The target is an EthD domain-containing protein from Actinomycetota.

Target sequence: MRYDLTPATSEDPVTKIVWLLKKSDHLTTEEFQDWWLHSHAPHARKAPGLKRYVINFARQVDDLAGRPTTPCDWDGVAEQWFDDDEALNAAYSRPVSSDIRADTMAHVSRLERIIVREIDIEPIPDS

Starting nanobody, numbered sequentially along the chain: EVQLVESGGGLVQAGGSLRLSCVASGIDVEKYFMAWYRQPPGNERDWVATIYKDKTGYADSVKGRFTVSRDNAKNTLYLQMNSLEPEDTATYYCWDSKNFIWGQGTLVTVSS

Predicted complex (target, then binder):
């Protein structure tokens, strides 16, 4: 007997882009988060083919399982999911994409991206 | 309707000064992130300066030479440009970060 380990969904092959952001020095953390959430994201979320958009604001946890943590130099992470590379290219080729990029460059001092092949590893329950 | 109108561009000798204005309507410049950008001939728009509430920020290439400010009563942004260099030659644009609106631009030419 063989187990069929075909991926759980036919939609699992997704294209994901991850952005790492360092705020500009002229902004406080609160101003950076306000800009991203209330000025920038309302425009960025309109991308055609965008299936999910997650903003991750960095926060400091001073102690993790009894161990101090090292401060992170990044201020946030954006995650965006598309069905495939064609959808990603279409979203980033819109005329408004240059405006979105320009707006980012006024508020972010360091910007890096990773286009990833996401593989979902199911955890073992009750471990 | 939000509208931004830039003015004050022109021809200036290197080392000179200019003050650009951006008159806004349909938005209170005091309440939102507002910015100046410039587009050198044949290049992309580059960020120059941002103003939000009492905070300002500048691109490294203009720090100490340019000052962004606003007059809330006139609903107007300013860009004071001092010690101009030929590399500052560009069309300068006002940007409304909330509504994603550009002005039509004002040309600054800095001659040697």
């Amino acid at each position: 007997m063989r187990y069929d380990l075909t991926p759980a969904t036919s939609e699992d092959p997704v294209t994901k882009i991850v952005w790492l952001l360092k705020k500009s020095d002229h902004l406080t953390t609160e101003e950076f988060q306000d800009w991203w959430l209330h000025s920038h994201a309302p425009h960025a979320r309109k991308a055609p083919g965008l299936k999910r958009y997650v903003i991750n604001f960095a926060r400091q946890v001073d102690d993790l399982a009894g161990r101090p943590t090292t401060p992170c130099d990044w201020d946030g992470v954006a995650e965006q999911w598309f069905d495939d590379d064609e959808a990603l290219n279409a979203a980033y080729s819109r005329p408004v994409s240059s405006d979105i990029r320009a707006d980012t460059m006024a508020h972010v001092s360091r910007l890096e991206r990773i286009i990833v092949r996401e593989i979902d590893i199911e955890p073992i329950p009750d471990s | 309707e939000v509208q931004l109108v830039e003015s004050g561009g022109g021809l200036v000798q290197a080392g000179g000064s200019l003050r650009l204005s951006c008159v806004a309507s349909g938005i209170d410049v005091e309440k939102y992130f507002m910015a100046w950008y410039r587009q050198p001939p044949g290049n992309e728009r580059d960020w120059v300066a941002t103003i939000y509430k009492d905070k300002t920020g500048y691109a490294d290439s203009v720090k100490g030479r340019f000052t962004v400010s606003r007059d809330n009563a006139k609903n107007t942004l300013y860009l004071q440009m001092n010690s101009l260099e030929p590399e500052d030659t560009a069309t300068y644009y006002c940007w409304d970060s909330k509504n994603f609106i550009w002005g039509q631009g004002t040309l600054v030419t800095v001659s040697s």

All structures and binding effects described here were predicted by computer, and none was measured in a lab.

The first mutant carried p.Lys55Arg in CDR2, where the lysine only grazed the target's His26, Thr28 and Glu31. It outperformed the starting design in silico and became the reference. Arg55 formed a salt bridge with Glu31, probably because its longer reach and broad guanidinium group suited that carboxylate better.

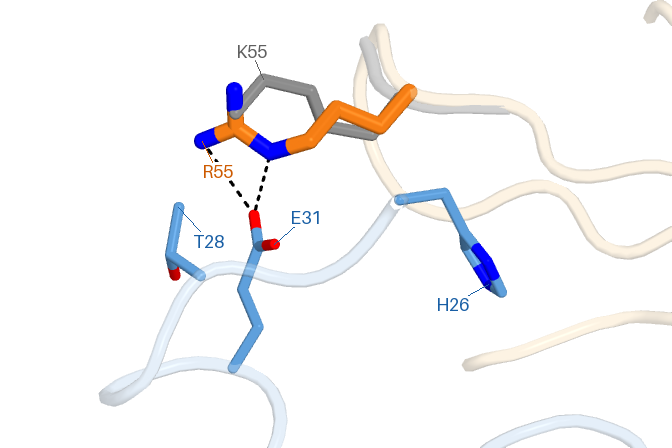
The p.Lys55Arg change near target His26, Thr28 and Glu31, with the old side chain in gray, the new one in orange and target residues in blue. In every panel, a dashed line is a polar contact in that particular model; the text follows the consensus of the predictions, so the two can differ.

Next, p.Tyr52Arg in CDR2 was paired with p.Asn99Phe in CDR3. Tyr52 had rested against the target's Glu31, while Asn99 had hardly reached its His43. The pair was predicted to be severely damaging, and no reliable binding mode emerged. Arginine might seem a natural partner for Glu31, but it may have crowded the positive charges already in CDR2. The new phenylalanine could also have been responsible.

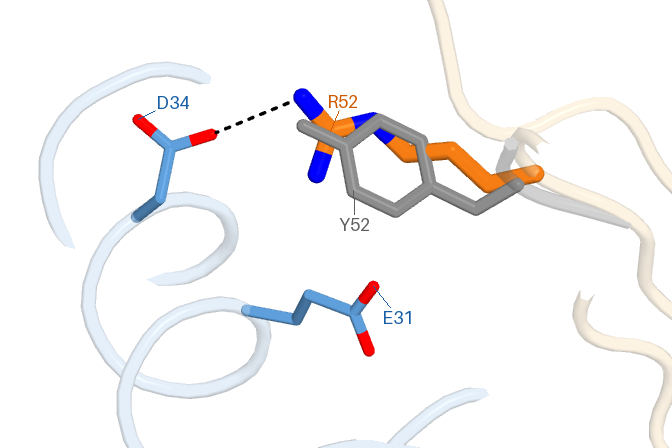
The p.Tyr52Arg change with target Glu31 and Asp34.

Another mutant combined p.Arg55Asp, at the salt bridge to Glu31, with p.Phe100Tyr in CDR3, where the ring lay against the target's His43, Asp99, Ile100 and Asp103. It was expected to be a much weaker binder than the reference and could not be docked convincingly. Repulsion between Asp55 and Glu31 was the likelier cause.

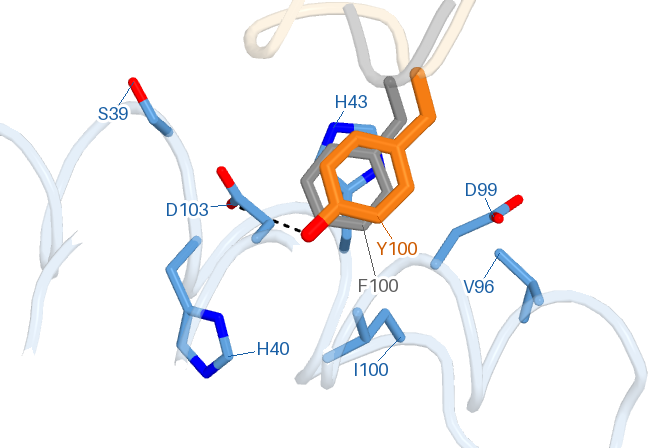
The p.Phe100Tyr change among target Ser39, His43, Asp99, Ile100 and Asp103.

Three aromatic positions then changed together through p.Phe33Trp, p.Tyr52Ser and p.Phe100Asp. Phe33 in CDR1 had covered the target's Leu27, Glu31, Trp35 and His107, Tyr52 had met Glu31, and Phe100 had filled the patch around Ile100. This mutant underperformed badly in silico, leaving its placement uncertain. Among several possible causes, it put a carboxylate beside the target's Asp99 and Asp103.

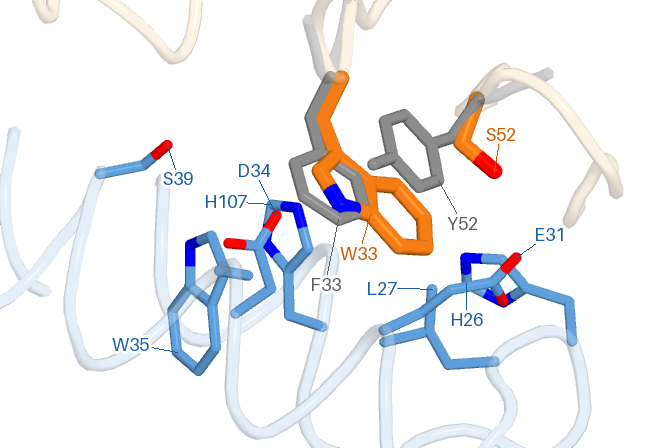
The p.Phe33Trp and p.Tyr52Ser changes, overlaid on the reference pose, near target Leu27, Glu31, Asp34, Trp35 and His107.

On its own, p.Ser97Gln replaced a CDR3 serine that hydrogen bonded to the target's Asp103. The change was predicted to be strongly deleterious. With no trustworthy complex to inspect, one could only infer that the longer side chain did not fit these particular surroundings.

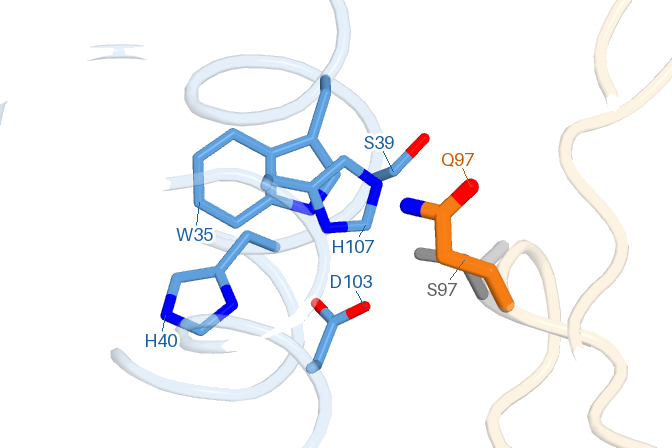
The p.Ser97Gln change near target Trp35, Ser39, Asp103 and His107.

The same serine and its bond to Asp103 were altered by p.Ser97His, which was expected to hurt binding. His97 leaned on the target's Asp103 and His107, and Arg55 gained a hydrogen bond to the His26 backbone. However, the serine's hydrogen bond was gone and the binder's Trp95 stopped packing against Asp103, losses that apparently outweighed the gains.

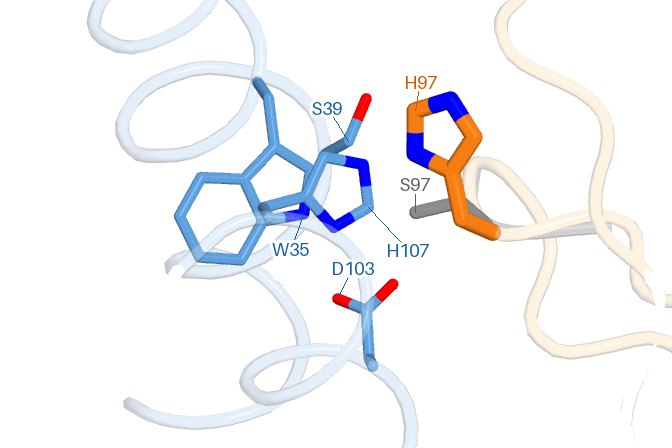
The p.Ser97His change near target Trp35, Ser39, Asp103 and His107.

Then p.Phe33Ala and p.Phe100Tyr were applied to the rings facing the target's Leu27/Trp35 and His43/Ile100 patches, respectively. The result fell far short of the reference in silico and had no credible pose. Alanine plausibly left a gap over a hydrophobic surface, though its effect was not isolated.

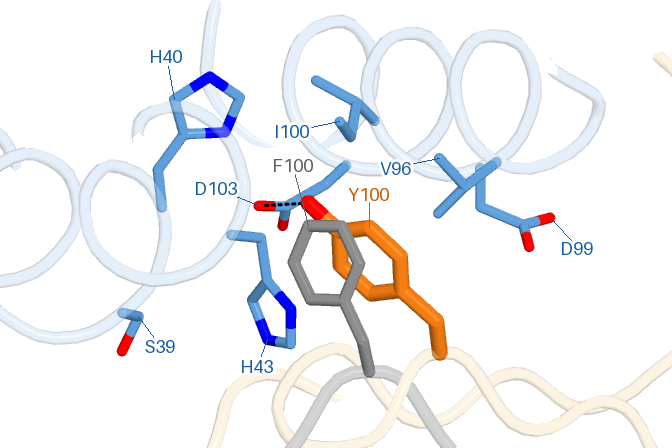
The p.Phe100Tyr change with target His43, Asp99, Ile100 and Asp103.

A CDR2 mutant brought together p.Tyr52Arg, p.Arg55Lys and p.Gly57Leu. Tyr52 and Arg55 had both engaged the target's Glu31, and Gly57 had skimmed His26. The set was predicted to be highly damaging, with no dependable arrangement of the two chains. Since Lys55 had been compatible with docking in the starting design, suspicion fell more on the charge at 52 or the bulk at 57.

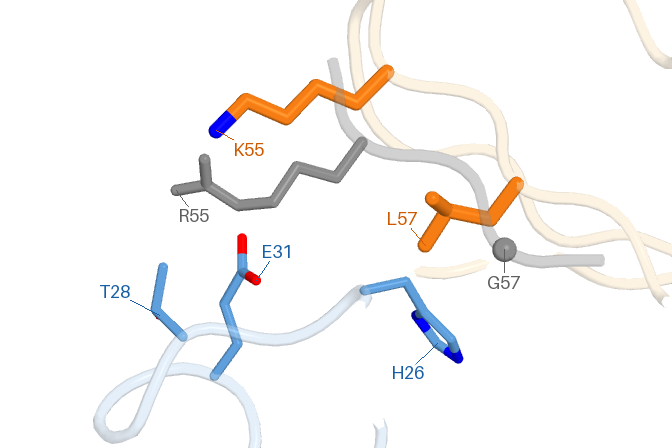
The p.Arg55Lys and p.Gly57Leu changes near target His26, Thr28 and Glu31.

The following mutant combined p.Tyr52Phe, p.Ser97Gln and p.Phe100Tyr, at residues that had contacted the target's Glu31, Asp103 and His43/Ile100 patch, respectively. It was expected to be a much stronger binder and became the reference, with all three changes retained.

Phe52 now touched the target's Leu27 as well as Glu31. Gln97 hydrogen bonded to Ser39 and lay against Asp103 and His107, while Tyr100 kept the old ring's partners. Elsewhere, the binder's Phe33 traded Glu31 and Trp35 for Ala106, its Glu44 and Arg45 made new contacts with Arg101, and its Lys98 lost a bond to the His38 backbone. These shifts suggested that the nanobody had settled differently, which might explain why glutamine was accommodated here but not alone. No single change could be credited.

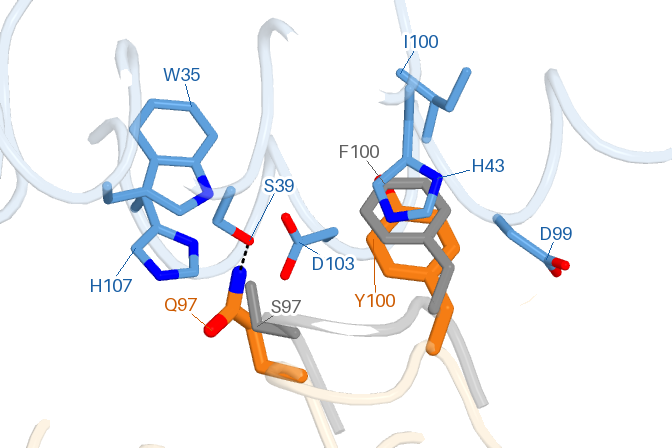
The p.Phe100Tyr and p.Ser97Gln changes with target Ser39, His43, Asp99, Ile100, Asp103 and His107.

On that background came p.Lys53Asn, p.Gly57Thr and p.Tyr100Phe. Lys53 in CDR2 had formed a salt bridge with the target's Glu31, Gly57 had brushed His26, and Tyr100 had occupied the His43/Ile100 patch. The mutant underperformed heavily in silico and yielded no reliable complex. Losing a charge partner for Glu31 was one plausible reason.

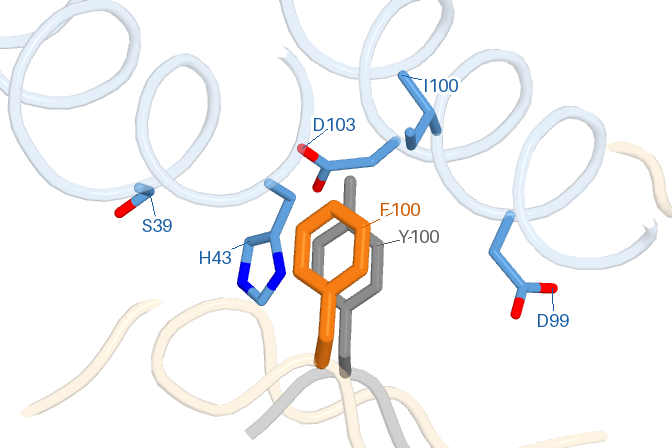
The p.Tyr100Phe change near target Ser39, His43, Asp99, Ile100 and Asp103.

With p.Thr56Ser and p.Tyr100Pro, a CDR2 residue in marginal contact with the target's His26 changed alongside the ring on His43 and Ile100. The combination was predicted to be very deleterious, and its docking was unresolved. Proline was the likelier culprit, since it removed the aromatic surface and would have constrained the CDR3 backbone.

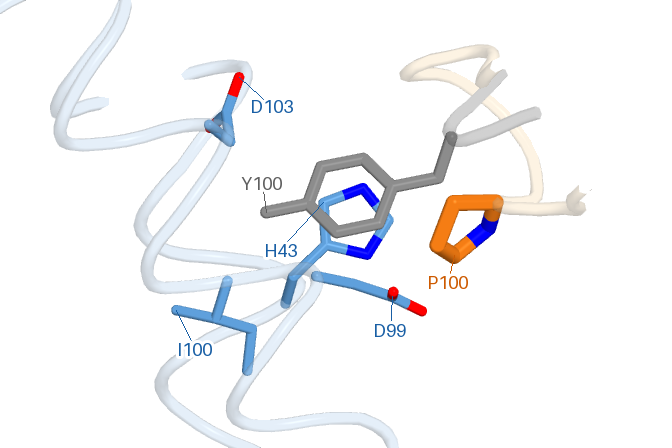
The p.Tyr100Pro change with target His43, Asp99, Ile100 and Asp103.

Two tyrosines were introduced by p.Phe33Tyr and p.Arg55Tyr. Phe33 had sat on the target's Ala106 and His107. Arg55 had bridged to Glu31 while packing on His26 and hydrogen bonding to its backbone. The pair was expected to hurt greatly, and no convincing pose was found. Tyr55 could not supply the salt bridge, and a hydroxyl at 33 may have added a burial penalty.

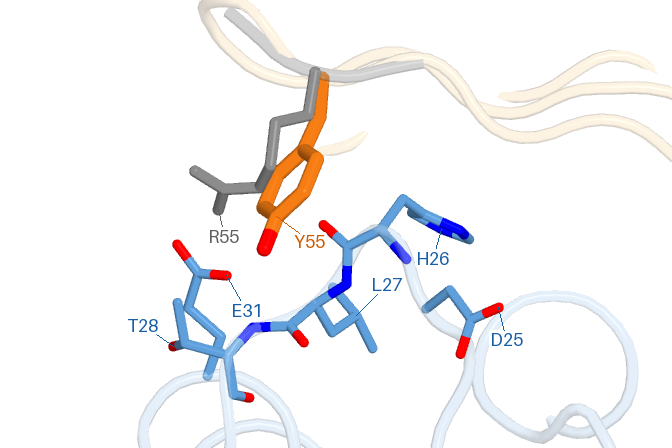
The p.Arg55Tyr change, overlaid on the reference pose, near target His26, Leu27, Thr28 and Glu31.

Next came p.Thr50Asp, p.Gly57Glu and p.Tyr100Trp. In CDR2, Thr50 had pressed on the target's His26 and Gly57 had barely met it, while Tyr100 had lain by His43 and Ile100. A far weaker binder was expected, with no well-defined complex. Two added acids may have been unwelcome on a loop facing Glu31, or tryptophan may have been too large.

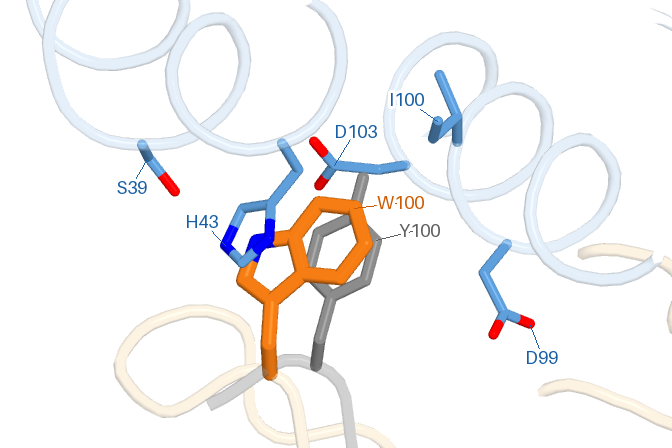
The p.Tyr100Trp change near target Ser39, His43, Asp99, Ile100 and Asp103.

The single change p.Arg55His replaced the side chain linking the target's His26 and Glu31. It was predicted to be severely damaging, and the pose became unreliable. Histidine is shorter and mostly neutral, so it probably could not maintain that link.

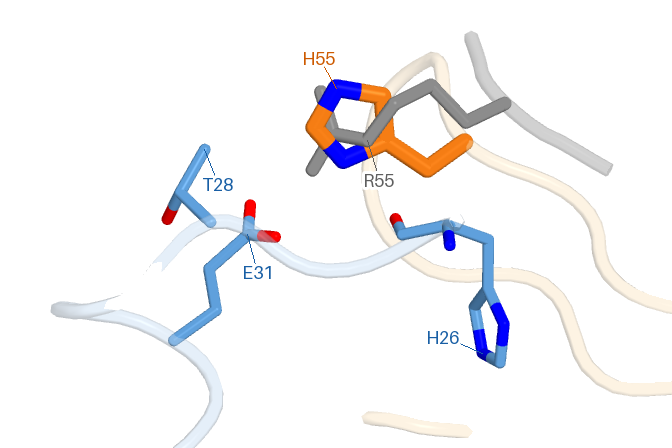
The p.Arg55His change beside target His26, Thr28 and Glu31.

Another mutant carried p.Phe33Met, p.Thr50Ile and p.Arg55Gly. The old residues had touched the target's Ala106 and His107, its His26, and its His26 and Glu31, respectively. This design greatly underperformed in silico and could not be placed with confidence. Removing the arginine side chain might have been enough, leaving the other two changes hard to judge.

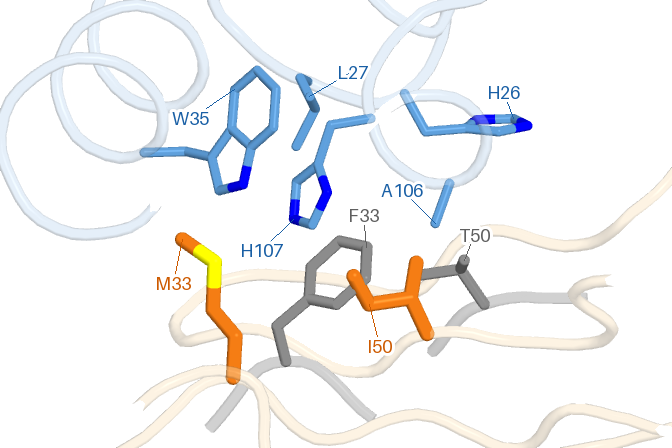
The p.Phe33Met and p.Thr50Ile changes near target His26, Leu27, Trp35, Ala106 and His107.

Then p.Phe52Trp enlarged the ring resting on the target's Leu27 and Glu31. The change was predicted to be strongly deleterious. Trp52 barely reached either residue, and the binder's Glu44, Arg45 and Asp46 each lost an interaction with the target's Arg101. The bigger ring may have tilted the nanobody enough to loosen those distant framework contacts.

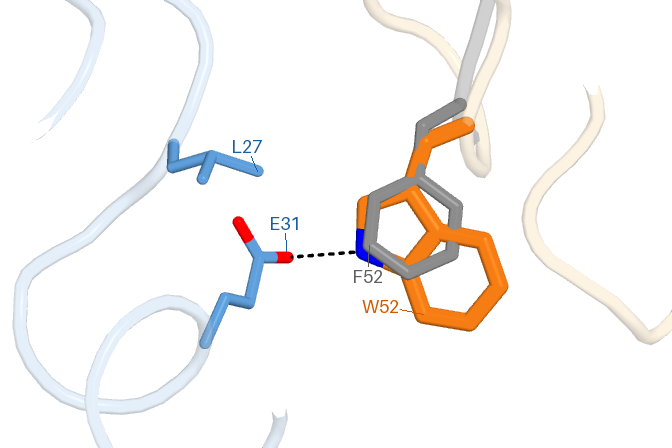
The p.Phe52Trp change with target Leu27 and Glu31.

A further mutant paired p.Phe52Val, at the same Leu27/Glu31 contact, with p.Trp95Lys in CDR3, where tryptophan had packed against and hydrogen bonded to the target's Asp103. It was predicted to be advantageous and took over as the reference.

Lys95 formed a salt bridge with Asp103, whereas Val52 only grazed His26, Leu27 and Glu31. The binder's Tyr37 gained packing on Asp103 and Ala106 but lost its bond to the Ala102 backbone. Its Glu44 shifted its packing from Arg101 to Ser98, and Phe33 left Ala106. The new charge pair was an attractive explanation, but neither change was tested alone.

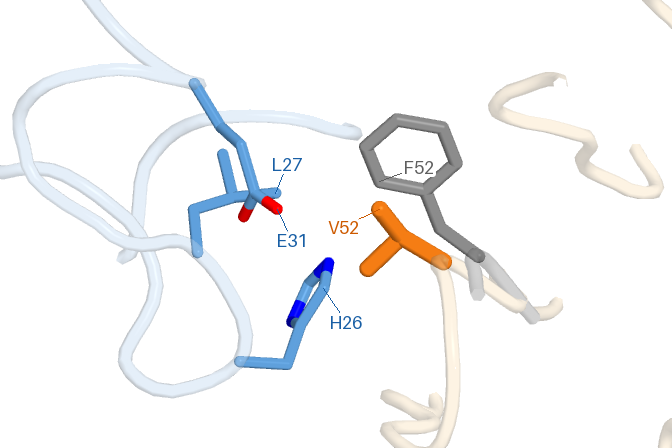
The p.Phe52Val change near target His26, Leu27 and Glu31.

From there, p.Phe33Leu, p.Gln97Ser and p.Tyr100Phe were combined. Phe33 had touched the target's Leu27 and His107, Gln97 had packed on His107 and bonded to Ser39 through its own backbone, and Tyr100 had met His43 and Asp103. The mutant was expected to be a weaker binder. Leu33 kept only His107, Ser97 made just glancing contacts, and the binder's Lys98 lost its backbone bond to Ser39. Phe100 picked up the target's Asp99 and Ile100, which apparently did not compensate.

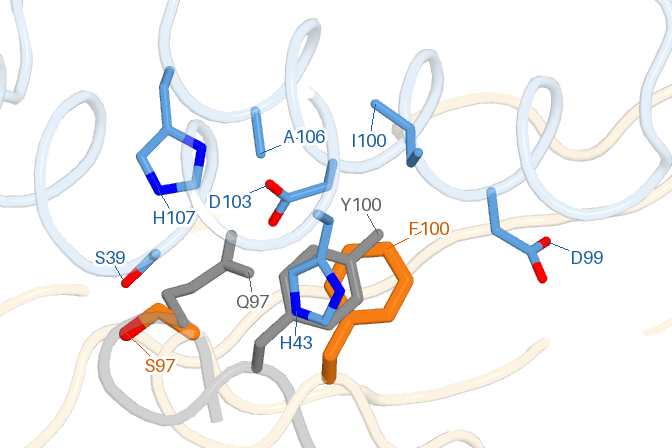
The p.Tyr100Phe and p.Gln97Ser changes with target Ser39, His43, Asp99, Ile100, Asp103 and His107.

Tested alone, p.Arg55Asp reversed the charge of the residue holding the target's His26 and Glu31. It was expected to hurt severely and gave no credible complex, consistent with exchanging a salt bridge for repulsion.

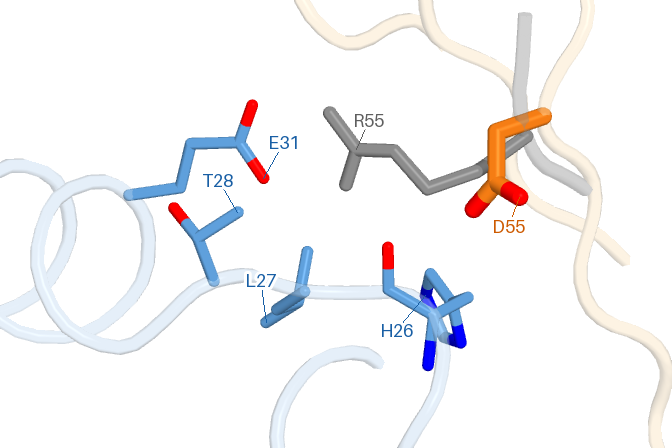
The p.Arg55Asp change, overlaid on the reference pose, near target His26, Leu27, Thr28 and Glu31.

The best design overall carried p.Tyr52Val, p.Lys55Arg, p.Trp95Lys, p.Ser97Gln and p.Phe100Tyr. It far outperformed the starting nanobody in silico, and its interface was modelled with confidence.

Final sequence: EVQLVESGGGLVQAGGSLRLSCVASGIDVEKYFMAWYRQPPGNERDWVATIVKDRTGYADSVKGRFTVSRDNAKNTLYLQMNSLEPEDTATYYCKDQKNYIWGQGTLVTVSS

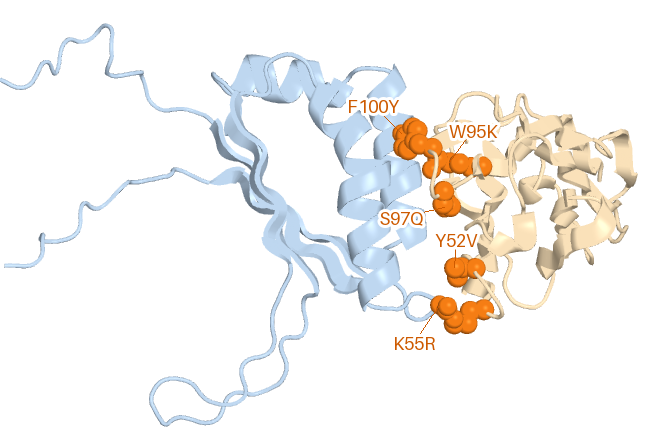
The final complex, with the target in pale blue, the binder in pale orange and side chains that differ from the start as orange spheres.

For this target, the predictions favored positive side chains facing its helical acids: the binder's Lys53 and Arg55 at Glu31, Lys95 at Asp103, and Arg45 at Asp99, complemented by Glu44 at Arg101. Arginine at 55 had the clearest support, and it also held the target's His26 loop.

Around those charges, the models preferred phenylalanine at binder position 33 over Leu27 and His107, and a tyrosine or phenylalanine ring at 100 against His43 and Asp103. Gln97 suited the Ser39/His107 region, but only alongside other changes. The framework's Tyr37, Trp47 and Trp102 added packing along the target helix spanning Asp99 to Ala106.

The predictions argued against replacing Arg55, placing tryptophan at 52, or putting histidine at 97. Arginine at 52, larger residues at 57 and nonaromatic residues at 100 also looked unfavorable, although these were only tested in combinations.